Interviewer: The target is a glyoxalase/bleomycin resistance/extradiol dioxygenase family protein from Pseudomonas. Its site spans a helix, strands and nearby loops.

Target: MELATAIPVFKISSERLAREHYVDCLGFTIDWIYQQRNHPVYLQIRKDKLVLHLTEHEGDAEPGAVVMVHVSGIDQFYLELRTRLPAGKLVIVSHTEASTTLQIADPFGNQLRLTENKLS

Starting nanobody: EVQLVESGGGLVQPGGSLRLSCAASGFTFKDALLHWVRQAPGKGLEWIGRISATGRTTYAPSLKSLVTISRDNSKNTLYLQMNSLRAEDTATYYCVRDDLYSSGDPNLHWGQGTTVTVSS

Computed backbone of the complex, before any changes:
Amino acid sequence: MELATAIPVFKISSERLAREHYVDCLGFTIDWIYQQRNHPVYLQIRKDKLVLHLTEHEGDAEPGAVVMVHVSGIDQFYLELRTRLPAGKLVIVSHTEASTTLQIADPFGNQLRLTENKLS
Amino acid sequence: EVQLVESGGGLVQPGGSLRLSCAASGFTFKDALLHWVRQAPGKGLEWIGRISATGRTTYAPSLKSLVTISRDNSKNTLYLQMNSLRAEDTATYYCVRDDLYSSGDPNLHWGQGTTVTVSS
Repeated sequence: MELATAIPVFKISSERLAREHYVDCLGFTIDWIYQQRNHPVYLQIRKDKLVLHLTEHEGDAEPGAVVMVHVSGIDQFYLELRTRLPAGKLVIVSHTEASTTLQIADPFGNQLRLTENKLS
Repeated sequence: EVQLVESGGGLVQPGGSLRLSCAASGFTFKDALLHWVRQAPGKGLEWIGRISATGRTTYAPSLKSLVTISRDNSKNTLYLQMNSLRAEDTATYYCVRDDLYSSGDPNLHWGQGTTVTVSS
């Protein structure tokens, strides 16, 4: 058996707000949407190599998940975000000689914690 | 009122060097996190680097051997030294105060920019 890349699942309560945050602000694309008529939505979103699932289904996930993601170009991305996101969406920025970390909250309490190792 | 005024731009030949200055007022300069950012004609914003209140610098990887950011707290002035200039360095250069951790209205504060043209 060989394990592959994990896909985090975030609980959401509004497809519209999720699209505004992940697609419009953060630049994710939607790979596919699964929704039976009048039922909760489940979708896959992607940005670069990062794949996430977003679910309105009860029991798939709880709100308030935190996912750590290793990134490159974090300072450029931070600059771009500060021109698009309202104040308070970027909660914590940590700078050391070894790393820079950014924490981005979505409207549902889930967080992406982006970290770039600065040591070569 | 926060003010950031860049100067030192102009026409320079390829291979040349240039030092940009940013005169700051309206905030406690010594405590500020400061960035240099540029925008080439028809391109998006490009983060060059930052300098912390304690003088710690971080640079875009593609530029780190070509630029140096410094600050003089006694003069409320931020500097960008650029070496080995090439045509792709033609841009408007901005000084940016990062107010992310302010208890008030945390925003980026931008100067008006100074234009650097690298051409033979």

How are mutants judged?

Designer: Each swap's effect is inferred from the scoring of a predicted interface, so structures and outcomes are computed, not measured. Every mutant builds on, and is compared with, the running best. Numbering is sequential along each chain.

Interviewer: Take the binder swaps R50H in CDR2 and P106S in CDR3. R50 salt-bridges target D75 and hydrogen-bonds to target H95 and T100, while P106's backbone bonds to target R82. What happens?

Designer: The mutant ranks lower and has no reliable pose. Histidine may lack arginine's reach and charge, but either swap could be responsible.

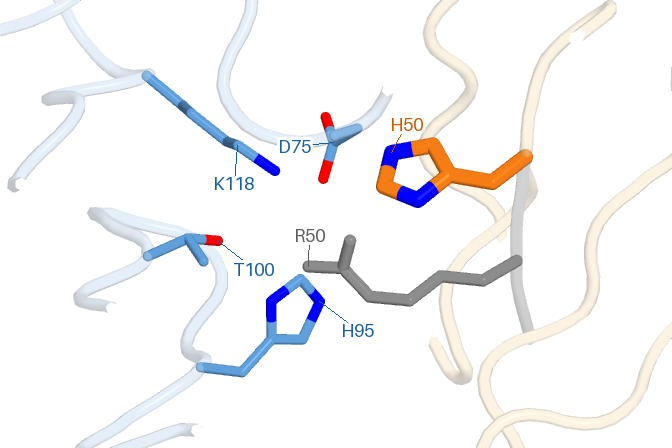
R50H near target D75, H95, T100 and K118, with the old side chain gray, the new orange and target residues blue. In every panel, a dashed line is a polar contact in that particular model; a bond that most other predictions lack is treated as absent in the text.

Interviewer: What about D99P and L108D in CDR3? D99 has no stable partner, and L108 rests against target R82.

Designer: Predicted binding is improved, and both carry forward. The pose shifts: P99 meets target I92, while D108 hydrogen-bonds to target Y78 and salt-bridges R82. Charge pairing plausibly helps, as might proline's stiffening of the loop.

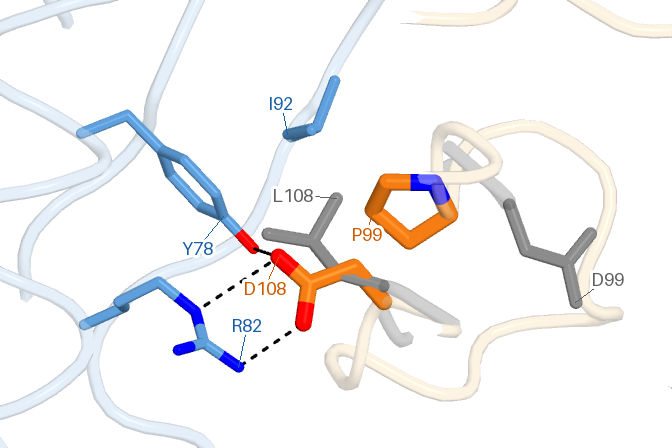
L108D and D99P near target Y78, R82 and I92, with the old binder laid onto the new pose.

Interviewer: In CDR1, L33 lies against target H95. How does L33Y fare?

Designer: It ranks higher and is kept. Y33 still touches target H95, and binder T58 gains contact with target K118. An aromatic ring may fit the histidine better.

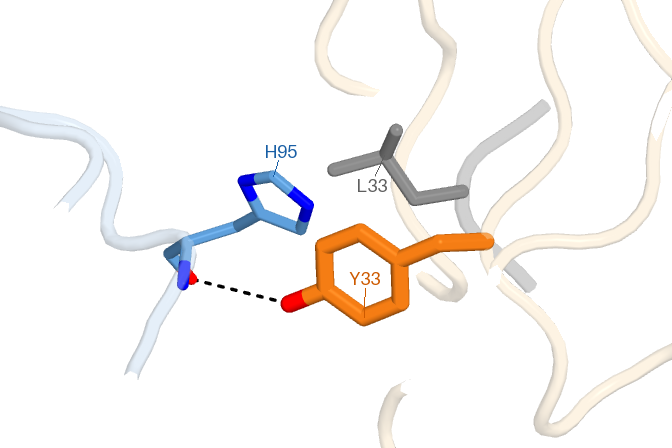
L33Y beside target H95.

Interviewer: And P99I with D108E, changing the residues that meet target I92, Y78 and R82?

Designer: Predicted binding is reduced. I99 finds no lasting partner, and E108 keeps the salt bridge but loses the bond to target Y78. Proline's shape, aspartate's shorter length or both may matter.

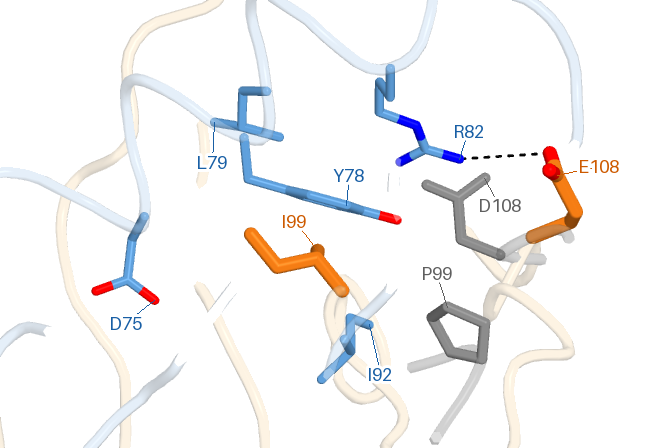
D108E and P99I near target Y78, R82 and I92.

Interviewer: R56 in CDR2 touches target E97, and D108 holds target Y78 and R82. What do R56T and D108A do?

Designer: They rank far lower, leaving the binder's placement uncertain. Alanine can make neither of aspartate's polar contacts, a likely cost, though R56T may contribute.

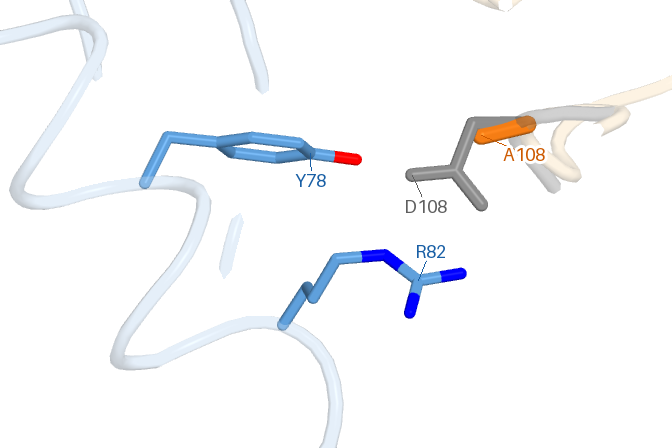
D108A near target Y78 and R82, with the mutant laid onto the earlier pose.

Interviewer: L100 in CDR3 sits against target S94 and H95. What about L100D?

Designer: It is predicted to be tolerated, but the running best stays. D100 has no consistent partner, while binder S52 and T54 gain hydrogen bonds to target E97, perhaps offsetting the lost packing.

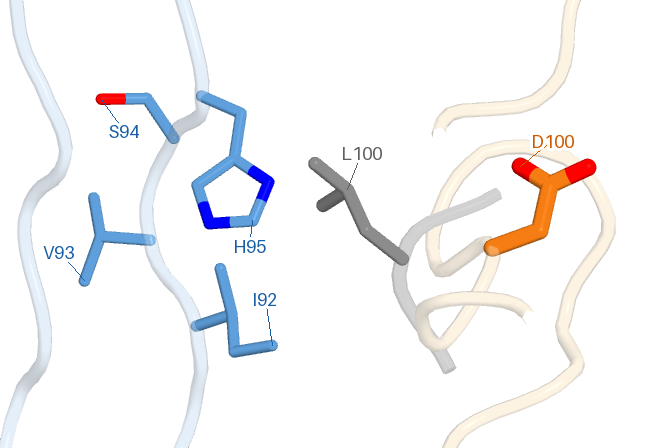
L100D near target I92, V93, S94 and H95.

Interviewer: Suppose that same L100D comes with T58N in CDR2, where threonine touches target K118?

Designer: The pair is superior by the score, and both are kept. N58 retains the contact and adds a hydrogen bond to K118's backbone, and the bonds to target E97 appear again. Since L100D alone is neutral, N58's bond probably supplies the gain.

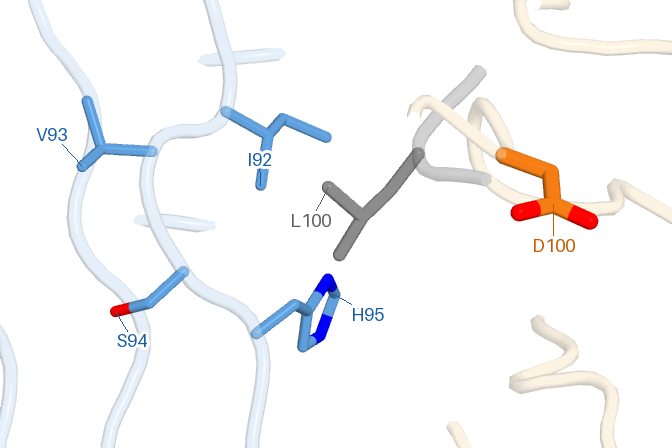
L100D in the double mutant, near target I92, V93, S94 and H95.

Interviewer: D98 in CDR3 hydrogen-bonds to target H95. What follows from D98F?

Designer: Predicted binding is greatly improved, making this the running best. F98 nestles among target D75, Y78, L79 and H95, and binder P99 now reaches Y78. The ring probably fills a hollow between helix and strand, and removing an acid near D75 may also help.

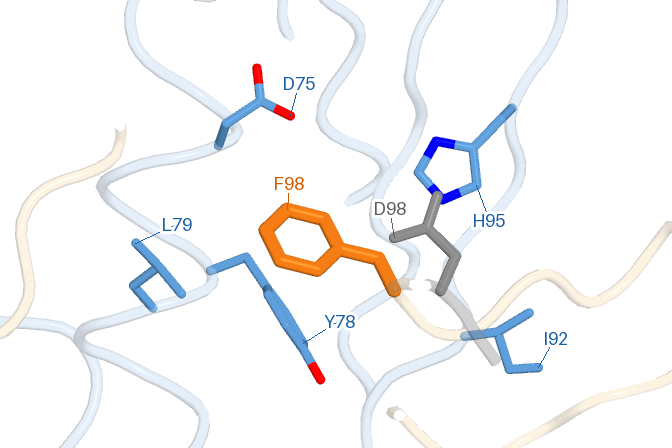
D98F among target D75, Y78, L79, I92 and H95.

Interviewer: And S52Y in CDR2, where serine hydrogen-bonds to target E97?

Designer: It is predicted to destabilize the complex. Y52 leans on target T96 and E97, but serine's bond disappears, as do bonds from binder Y33 and R50 to that stretch of backbone. The bulk seems to disturb its neighbours.

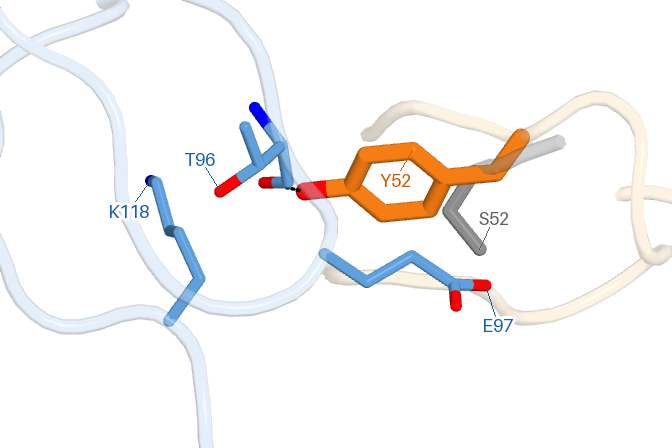
S52Y near target T96, E97 and K118.

Interviewer: N58 touches target K118 and bonds to its backbone. How does N58Y compare?

Designer: It ranks lower. Y58 still touches K118 but bonds to target E97's backbone instead, while binder F98 loses contact with target H95. The larger side chain may nudge the interface out of place.

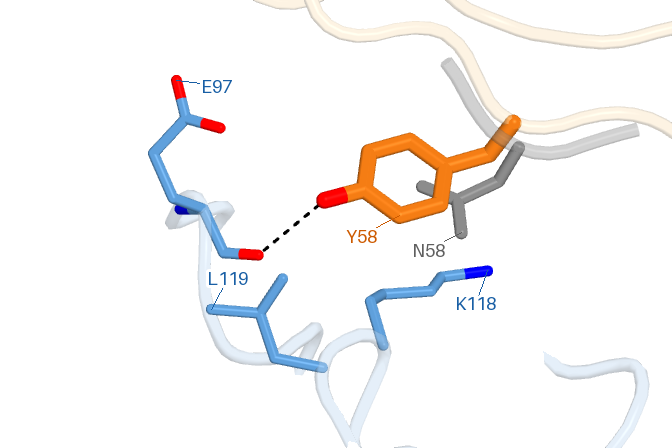
N58Y near target E97, K118 and L119.

Interviewer: H35 in CDR1 only grazes target D75 and H95. Y101 in CDR3 lies on target I92 and pairs backbones with V93. What about H35Y with Y101F?

Designer: Together they are predicted to be damaging. F101 preserves its contacts, and Y35 hydrogen-bonds to target D75 and H95, yet binder F98 loses H95. Y35 may crowd the phenylalanine, although its effect isn't isolated.

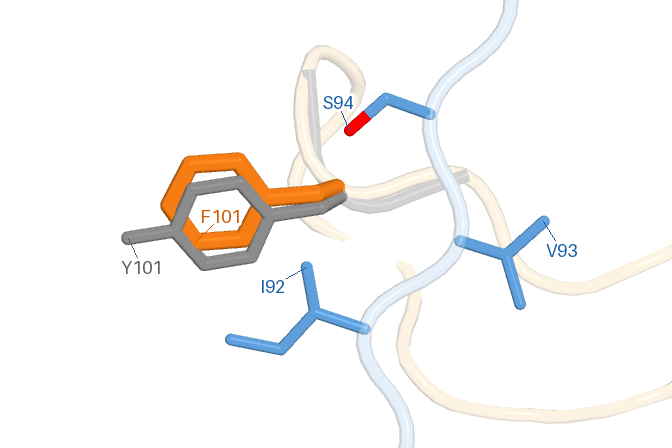
Y101F beside target I92, V93 and S94.

Interviewer: What does F98K do, replacing the ring among target D75, Y78, L79 and H95?

Designer: Predicted binding is sharply reduced. K98 salt-bridges target D75 and touches Y78 and I92, but gives up L79 and H95. A charge pair apparently cannot replace the ring's broad packing.

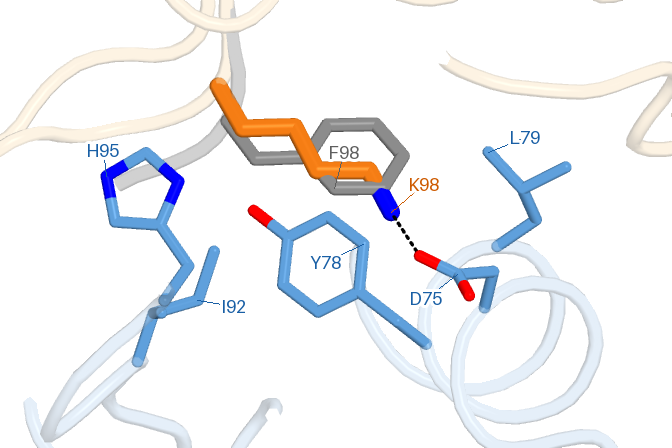
F98K among target D75, Y78, L79, I92 and H95.

Interviewer: D108R reverses the charge facing target Y78 and R82. With what result?

Designer: It is inferior by the score. R108 makes no persistent contact, probably because target R82 repels it.

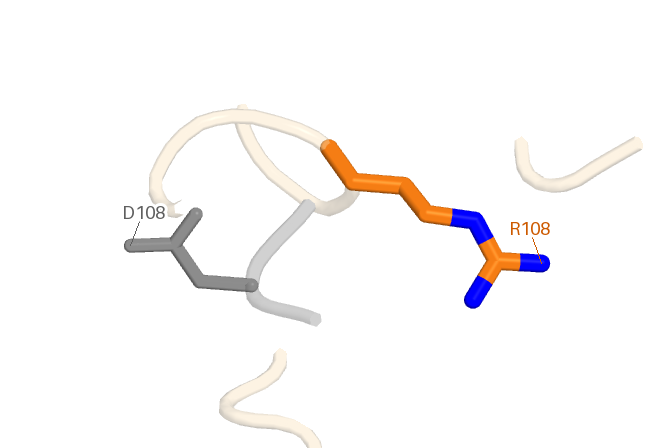
D108R with the old binder laid onto the new pose and no target residue close enough to draw.

Interviewer: Consider N58S with Y101E. N58 bonds to target K118's backbone, and Y101 meets target I92 and V93.

Designer: Predicted binding is essentially unchanged, so neither is kept. S58 only brushes K118, while E101 retains both contacts, perhaps because backbone pairing depends little on the side chain. The contacts don't explain why N58's bond is dispensable here.

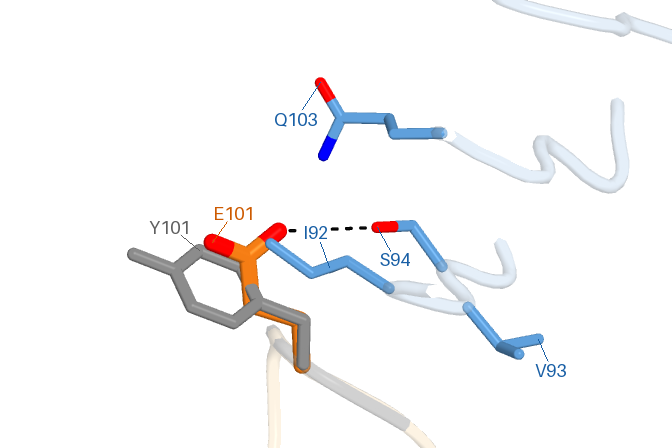
Y101E near target I92, V93, S94 and Q103.

Interviewer: R50 now bonds to target T96's backbone and lies against the like-charged K118, while F98 sits between helix and strand. How do R50V and F98N fare?

Designer: They rank far lower, with no dependable pose. Losing the aromatic ring is a likely cause, but the arginine's share cannot be separated.

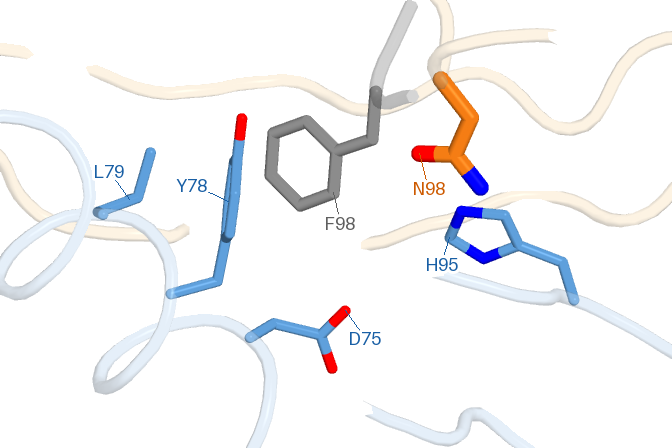
F98N near target D75, Y78, L79 and H95, with the mutant laid onto the earlier pose.

Interviewer: And F98Y, adding a hydroxyl to the ring that touches target D75, Y78, L79 and H95?

Designer: It ranks about the same, and F98 stays. Y98 hydrogen-bonds to target D75 and keeps the packing except on L79. That suggests the ring itself matters most.

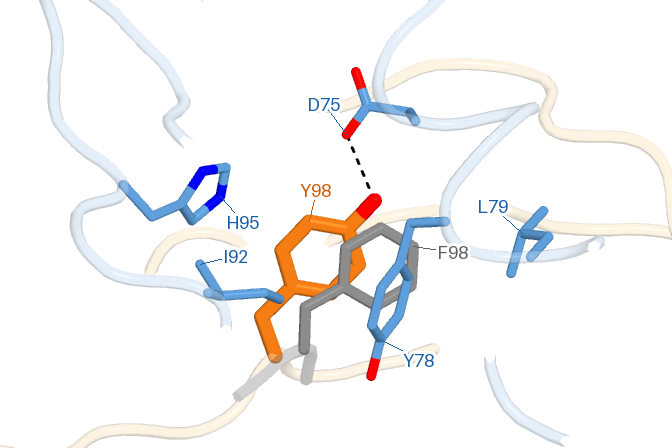
F98Y among target D75, Y78, L79, I92 and H95.

Interviewer: In the running best, D100 rests against target H95. What about D100H?

Designer: Predicted binding is reduced. H100 hardly reaches H95, and binder T54 and Y101 lose packing on target E97 and I92, respectively. Leucine and aspartate fare alike earlier, so a disturbed loop seems likelier than a need for charge.

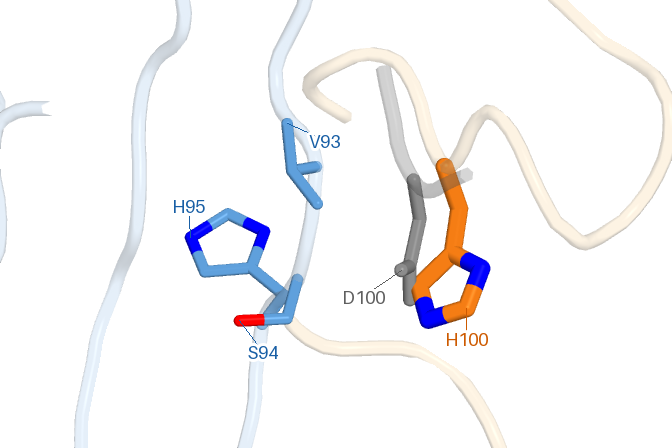
D100H near target V93, S94 and H95.

Interviewer: How about H35K, where histidine skims target D75 and H95?

Designer: It ranks lower. K35 just grazes target Y78, while binder F98 loses target Y78 and L79, and binder P99 also loses Y78. Like tyrosine, lysine here may unsettle the packing around F98.

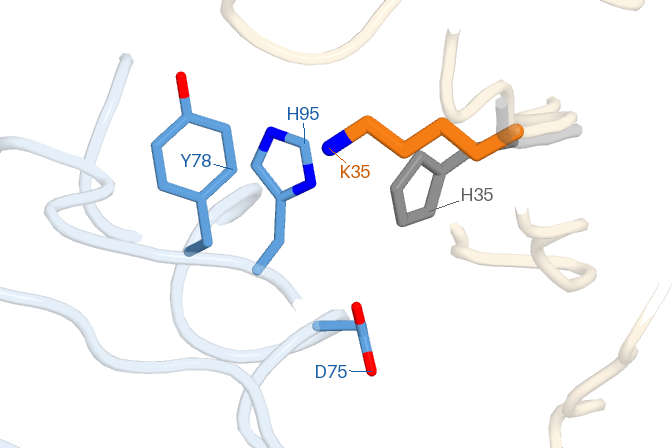
H35K near target D75, Y78 and H95.

Interviewer: Which design is best overall?

Designer: The one carrying L33Y, T58N, D98F, D99P, L100D and L108D. It ranks far higher than the start, and its interface is confidently predicted.

Its sequence: EVQLVESGGGLVQPGGSLRLSCAASGFTFKDAYLHWVRQAPGKGLEWIGRISATGRTNYAPSLKSLVTISRDNSKNTLYLQMNSLRAEDTATYYCVRFPDYSSGDPNDHWGQGTTVTVSS

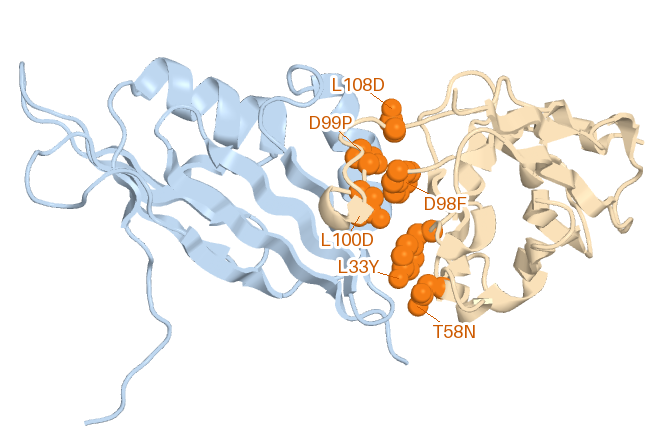
The whole final complex, with the target pale blue, the binder pale orange and side chains that differ from the start as orange spheres.

Interviewer: So what does this target want from a binder?

Designer: The predictions favor an aromatic ring at binder position 98, among target D75, Y78, L79 and H95. They also favor a short acid at 108 facing target Y78 and R82, together with proline at 99, and tyrosine at 33 against target H95. In CDR2, small polar residues at 52 and 58 suit target E97 and K118. Position 101 pairs its backbone with target V93 and seems less particular. Framework V37, L45, W47 and W110 cover the helix, though no swap tests them.

The predictions disfavor lysine or aspartate at 98, positive charge at 108, bulk at 52 or 58, histidine at 100 and longer side chains at 35. A new hydrogen bond or salt bridge appears to be a poor trade when it costs the packing around position 98.